# Mutating a nanobody against the tRNA methyltransferase TrmO

The target is TrmO, a tRNA (N6-threonylcarbamoyladenosine(37)-N6)-methyltransferase from Bacteroidota. The site considered here spans a set of β-strands and the neighbouring helices and loops.

Target sequence: MDLNINIIGYVRNTFNKLQYHQTDALMRTVSTIEIKEEYVNGLYKIENYRELNILWYFDRSKGYDLRTTTHSGDYRGVFACCSPHRPSSIGLTRVTLLECDGNILRVTGLDALNGTPVLDIKPSLYLDTPSAFIP

Starting nanobody sequence: QVQLQESGGGLVQPGGSLRLSCAASGSTSSDDSMGWYRQTPGNQRELVATIYPRDVIDYADSLKGRFTISRENAENTVYLQMNSLKPEDTAIYYCKYSLWRDGSLRGIYWGQGTQVTVSS

Computed backbone of the complex, before any changes:
Amino acid sequence: MDLNINIIGYVRNTFNKLQYHQTDALMRTVSTIEIKEEYVNGLYKIENYRELNILWYFDRSKGYDLRTTTHSGDYRGVFACCSPHRPSSIGLTRVTLLECDGNILRVTGLDALNGTPVLDIKPSLYLDTPSAFIP
Amino acid sequence: QVQLQESGGGLVQPGGSLRLSCAASGSTSSDDSMGWYRQTPGNQRELVATIYPRDVIDYADSLKGRFTISRENAENTVYLQMNSLKPEDTAIYYCKYSLWRDGSLRGIYWGQGTQVTVSS
Repeated sequence: MDLNINIIGYVRNTFNKLQYHQTDALMRTVSTIEIKEEYVNGLYKIENYRELNILWYFDRSKGYDLRTTTHSGDYRGVFACCSPHRPSSIGLTRVTLLECDGNILRVTGLDALNGTPVLDIKPSLYLDTPSAFIP
Repeated sequence: QVQLQESGGGLVQPGGSLRLSCAASGSTSSDDSMGWYRQTPGNQRELVATIYPRDVIDYADSLKGRFTISRENAENTVYLQMNSLKPEDTAIYYCKYSLWRDGSLRGIYWGQGTQVTVSS
């Protein structure tokens, strides 16, 4: 099966090191996501959703381990933690949308580094039902 | 509906200070944000500062340290303290109100604009 994954934009912020813990300061720090011009029409009605899931690429991660030791010392499988050394190098972060201005999203809670490629954005549905039913 | 009343603009000498205010009335919510943008002729509006819920604040990088945004306890009035003003700060300053309800952006409201002129 052929996989076609596009970079739709980039993260802009002041983060130079991975942030594994959410703190009040991190949750108050504004990051921007600059959407490439060719995808801007995909932002239509994005402001209907205060919470978004950002899929991003660990472009600075190389290789992976299927089991790893977390920061707290707990040993577990890579899919049971947020290790950057994972098979497809995909990060997933739930963010709060503050503003959408043209091709710029302003968000809080994004723990990705400055310059990180963004692959996709979806509403963060806080529902028991399938995500295909968005009101 | 939200109505905005801006005040505090005017003429000031370089190095001086001004305080802008913007009072919002109508169907407001604690999930709303308020901020200031500015515009010079022939250019797009640019962010000056925005205050979001829970006092999350974003400033234009070039203005951080000289300009301070704050909100009154009622959270329907936002202030912009502008210090050490320079001729390049001359612009029309617009208050922006973003209305959020039930997790969705429901409206964006702009003030009429207030002129700030920095010249000797």

The target's strands present L97, L98, E99 and R106, its helices R28, E47 and N48, and its loops V30 and R50. Residues are numbered sequentially along each chain, without an antibody numbering scheme. All structures and effects on binding are computed rather than measured.

## 1. Y to D at position 52

In the starting design, Y52 of CDR2 rests against target L98 and hydrogen-bonds to target E99. Against that design, aspartate here is predicted to lose heavily on binding. No reliable pose emerges. A short acid probably forfeits the hydrophobic contact while bringing negative charge near E99.

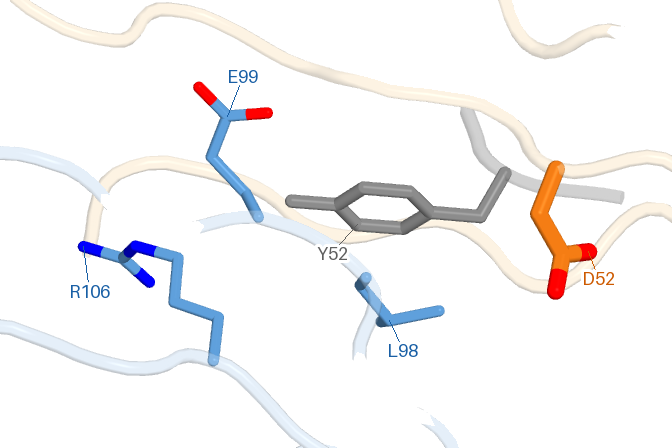
Y to D at position 52, with the old side chain in gray, the new one in orange and target L98, E99 and R106 in blue. Here and below, any dashes link polar atoms that lie close in one sampled model; the text follows the consensus of the predictions, so the two can differ.

## 2. Y to N at position 52

Asparagine offers a neutral replacement for the same tyrosine beside target L98 and E99. The modelled interaction suffers greatly, and the binder's placement is uncertain. Charge repulsion cannot explain both results, which points to the ring's reach and packing surface.

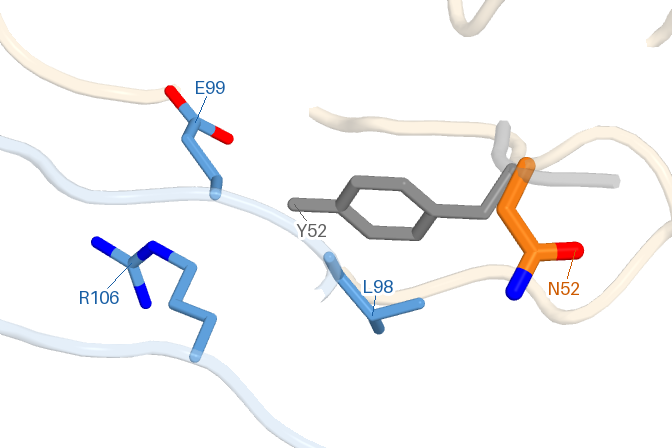
Y to N at position 52, overlaid on the earlier pose beside target L98, E99 and R106.

## 3. K to Y at position 96

Binder K96, in CDR3, forms a salt bridge with target E99. After mutation to tyrosine, the binder is expected to bind far more loosely. It has no dependable pose, plausibly because a bulky neutral ring cannot balance the glutamate's charge.

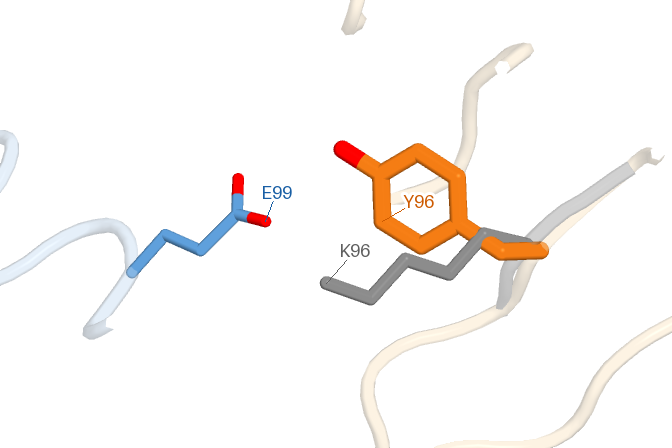
K to Y at position 96, overlaid on the earlier pose beside target E99.

## 4. W to Y at position 100

W100 of CDR3 lies against target R50 and L97. Compared with the starting design, tyrosine loses by a wide margin in predicted binding. The complex is poorly defined. The smaller ring may not cover the arginine and its surroundings as the indole does.

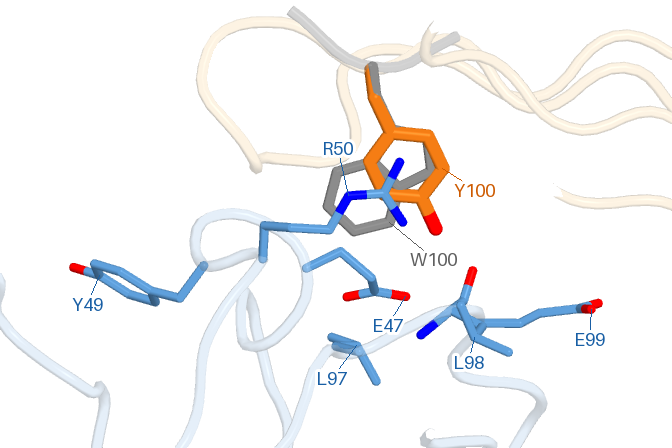
W to Y at position 100, overlaid on the earlier pose near target E47, R50 and L97.

## 5. S to Q at position 104

S104 of CDR3 touches target N48 and hydrogen-bonds to its backbone. With glutamine, the computed interaction suffers. No trustworthy pose results, but glutamine may be too long to reproduce serine's close-range hydrogen bond.

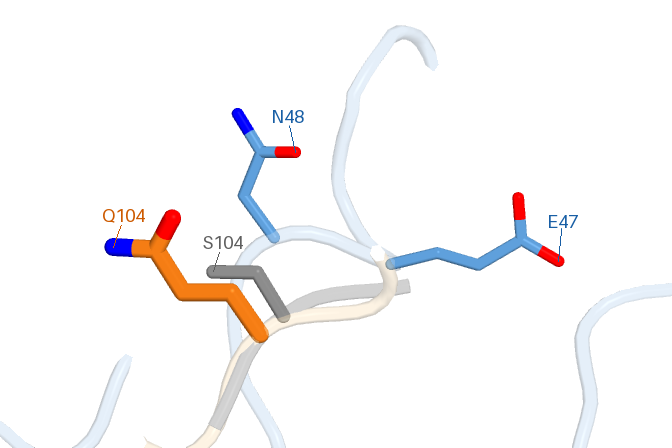
S to Q at position 104, with target E47 and N48.

## 6. Y to V at position 52 and W to Y at position 100

This variant changes both the tyrosine contacting target L98 and E99 and the tryptophan contacting target R50 and L97. Afterwards, the binder is predicted to bind much more loosely. Its placement is unresolved. The mutation at position 100 is already costly alone, so valine's share cannot be judged.

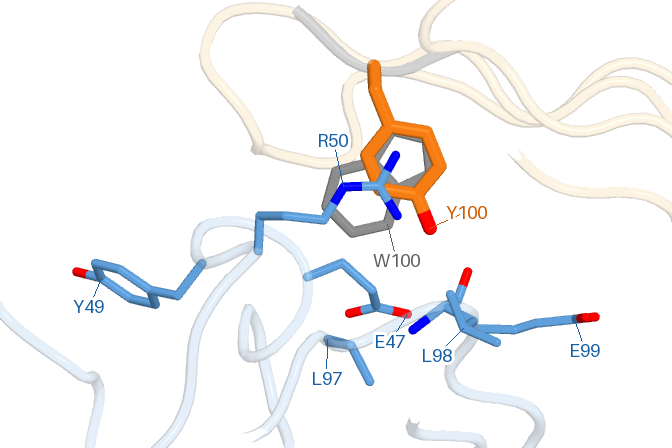
W to Y at position 100 in the double variant, overlaid on the earlier pose near target E47, R50 and L97.

## 7. M to I at position 34

M34 of CDR1 makes no persistent contact with the target. Against the starting design, isoleucine wins on predicted binding, and this variant becomes the best design so far. I34 also lacks a persistent contact, so the contacts do not explain the gain. An effect on the nanobody's internal packing is one possibility.

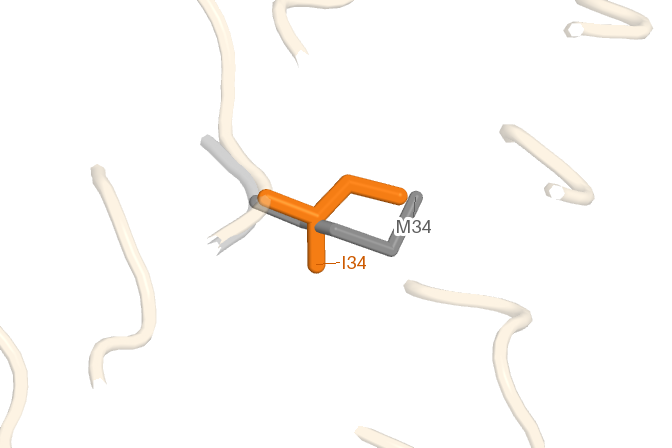
M to I at position 34, with no target residue near enough to be drawn.

## 8. R to Y at position 54 and D to R at position 55

In CDR2, R54 makes a backbone hydrogen bond to target R28, which binder D55 only grazes. With both mutations added to the I34 design, the modelled interaction suffers. Y54 keeps the backbone bond, R55 remains peripheral, and binder V56 gains contact with target T108. Placing a positive charge near R28 could be unfavorable, although the two mutations cannot be separated.

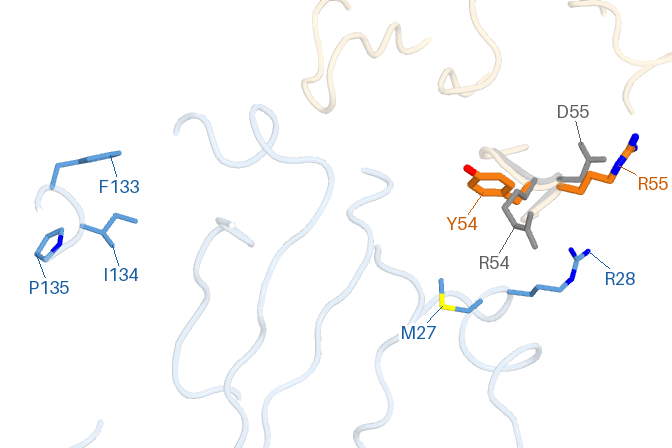
R to Y at position 54 and D to R at position 55, with target M27, R28 and F133 to P135.

## 9. G to Y at position 103

G103 of CDR3 pairs with target R50 through a hydrogen bond between their backbones. After tyrosine is introduced, the binder is expected to hold far more loosely. No convincing pose is found, suggesting that this close approach leaves little room for a ring.

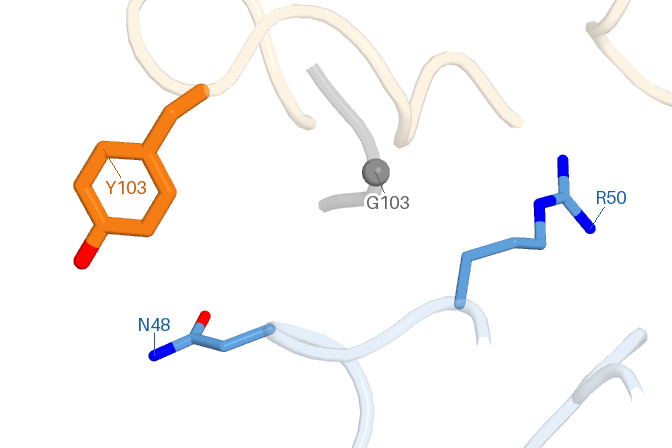
G to Y at position 103, overlaid on the earlier pose beside target N48 and R50.

## 10. G to K at position 103

Lysine now replaces the glycine that pairs with target R50. Against the best design so far, it loses heavily on computed binding. The pose shifts, leaving K103 without a lasting contact. Binder D31 loses its bond to R50, and binder Y37 and Y52 lose theirs to target E99.

In the new pose, binder Y52 meets target V30 and binder K96 pairs with target D101, but binder R54 sits near the like-charged R50. Both substitutions at position 103 suggest that the loop needs glycine's small size or backbone freedom.

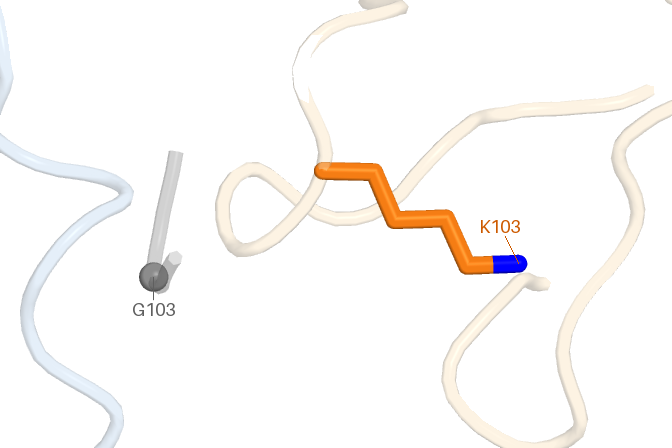
G to K at position 103, with the old binder overlaid on the new pose and no target residue near enough to be drawn.

## 11. D to T at position 58

D58 of CDR2 touches target V30 and forms a salt bridge with target R106. With threonine, the predicted interaction benefits, and T58 is carried forward alongside I34.

T58 keeps the V30 contact but gives up the salt bridge. In the binder's framework, Y37 now touches and hydrogen-bonds to target D101, while L47 settles against R106. A compact neutral residue may let the framework sit more snugly on the strands, outweighing the lost charge pair.

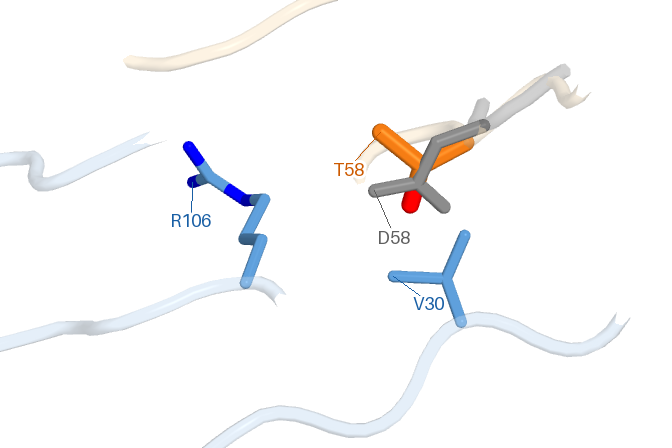
D to T at position 58, with target V30 and R106.

## 12. T to V at position 58 and L to Y at position 105

Binder T58 contacts target V30, while L105 of CDR3 lies against target E47 and bonds to it backbone to backbone. After both mutations, the binder is predicted to bind far more weakly. Its pose is uncertain. The missing hydroxyl, the bulkier ring or both could be responsible.

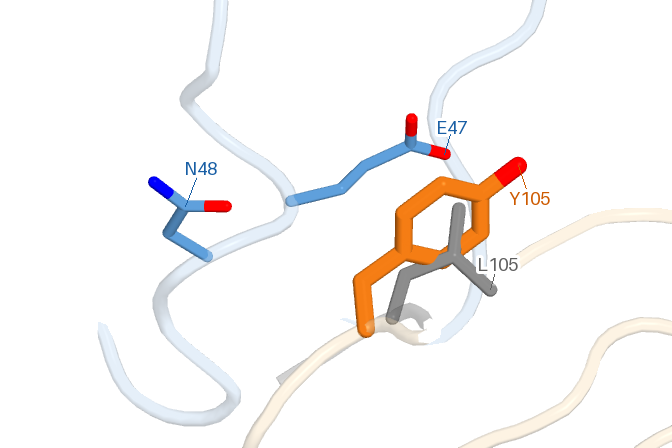
L to Y at position 105 in the double variant, overlaid on the earlier pose beside target E47 and N48.

## 13. V to I at position 56 and I to L at position 57

In CDR2, V56 leans on target R28, and I57 only brushes target V30. Against the best design so far, the pair wins on modelled binding, and both mutations are kept. I56 retains R28 and also reaches target T108, whereas L57 stays marginal. The extra carbon at position 56 may fill space between helix and strand, but neither mutation is tested alone.

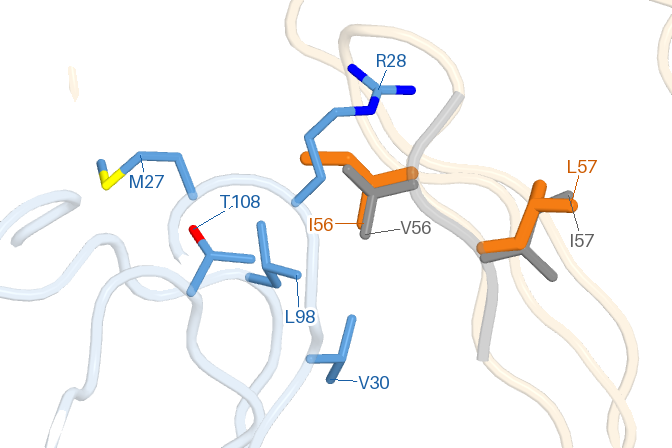
V to I at position 56 and I to L at position 57, with target R28, V30 and T108.

## 14. I to L at position 56 and W to E at position 100

Binder I56 spans target R28 and T108, and binder W100 now lies against target E47 and R50. With both replaced, the computed interaction suffers severely. No reliable pose remains. Glutamate removes the aromatic surface and could repel E47, which fits the earlier sensitivity of position 100, though leucine's different branching may also contribute.

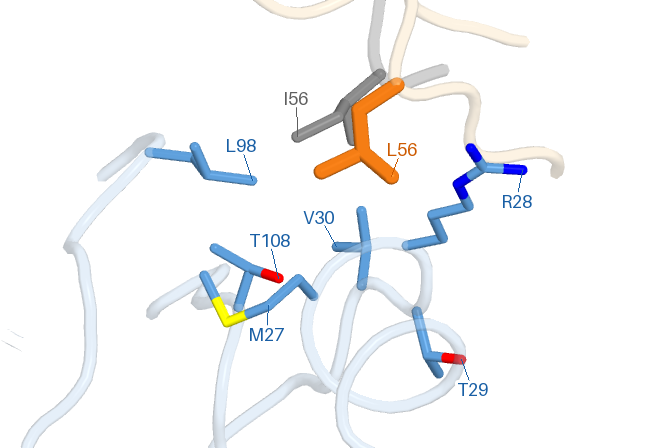
I to L at position 56 in the double variant, with target R28, V30 and T108.

## 15. T to E at position 58

This variant replaces the threonine resting on target V30 with glutamate. Afterwards, the binder is expected to bind much more loosely. E58 touches V30 and target R106 and restores the salt bridge, while binder Y52 gains contact with V30 and binder W100 with target L97.

However, binder Y37 loses its hydrogen bonds to target D101 and R106, and binder L47 leaves R106. Both acids tried here fare worse than threonine, suggesting that this salt bridge competes with more useful framework contacts.

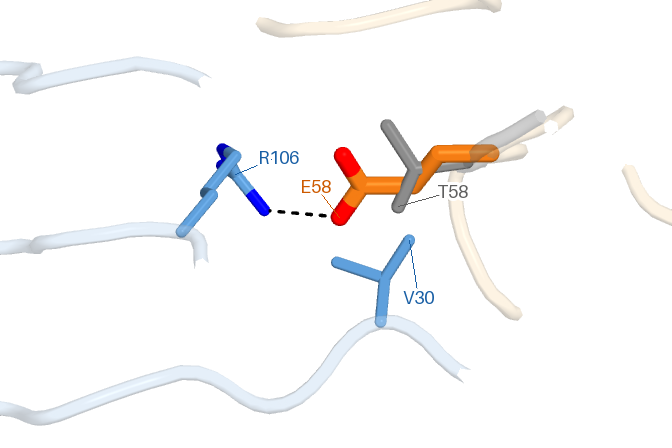
T to E at position 58, with target V30 and R106.

## The final design and what the target favors

The best design overall is variant 13, which carries M to I at position 34, V to I at position 56, I to L at position 57 and D to T at position 58. Its predicted binding is far better than that of the starting design, and its interface is modelled with moderate confidence.

Final sequence: QVQLQESGGGLVQPGGSLRLSCAASGSTSSDDSIGWYRQTPGNQRELVATIYPRDILTYADSLKGRFTISRENAENTVYLQMNSLKPEDTAIYYCKYSLWRDGSLRGIYWGQGTQVTVSS

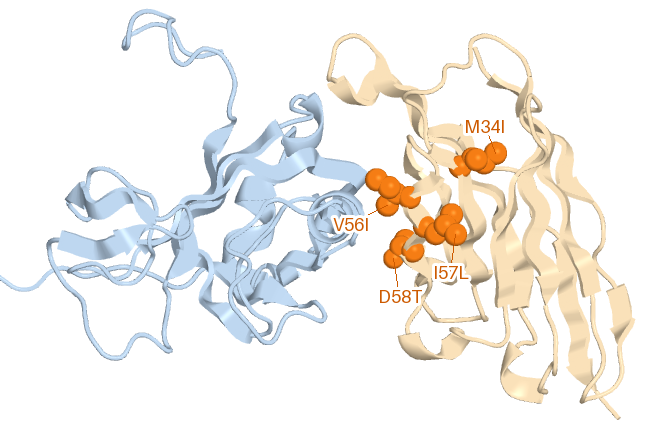
The final complex, with the target in pale blue, the binder in pale orange and the mutated side chains as orange spheres.

The predictions favor a binder that surrounds target E99 with hydrogen bonds from Y37 and Y52 and a positive charge from K96, with the Y52 ring also covering target L98. In CDR3, they favor a broad tryptophan at 100, glycine at 103 and a small serine at 104, which together with L105 hold the loop against target E47, N48 and R50.

In CDR2, they favor compact, neutral threonine at 58 against target V30, and isoleucine at 56, accompanied by L57, between target R28 and T108. Isoleucine is also preferred at 34, despite making no steady contact. The framework completes the modelled interface, with Y37 reaching target D101 and R106, L47 resting on R106 and D61 pairing with target R12.

The predictions argue against shrinking the aromatics at 52 and 100, replacing the lysine at 96, enlarging 103 or 104, and placing an acid at 58, even though it forms a salt bridge.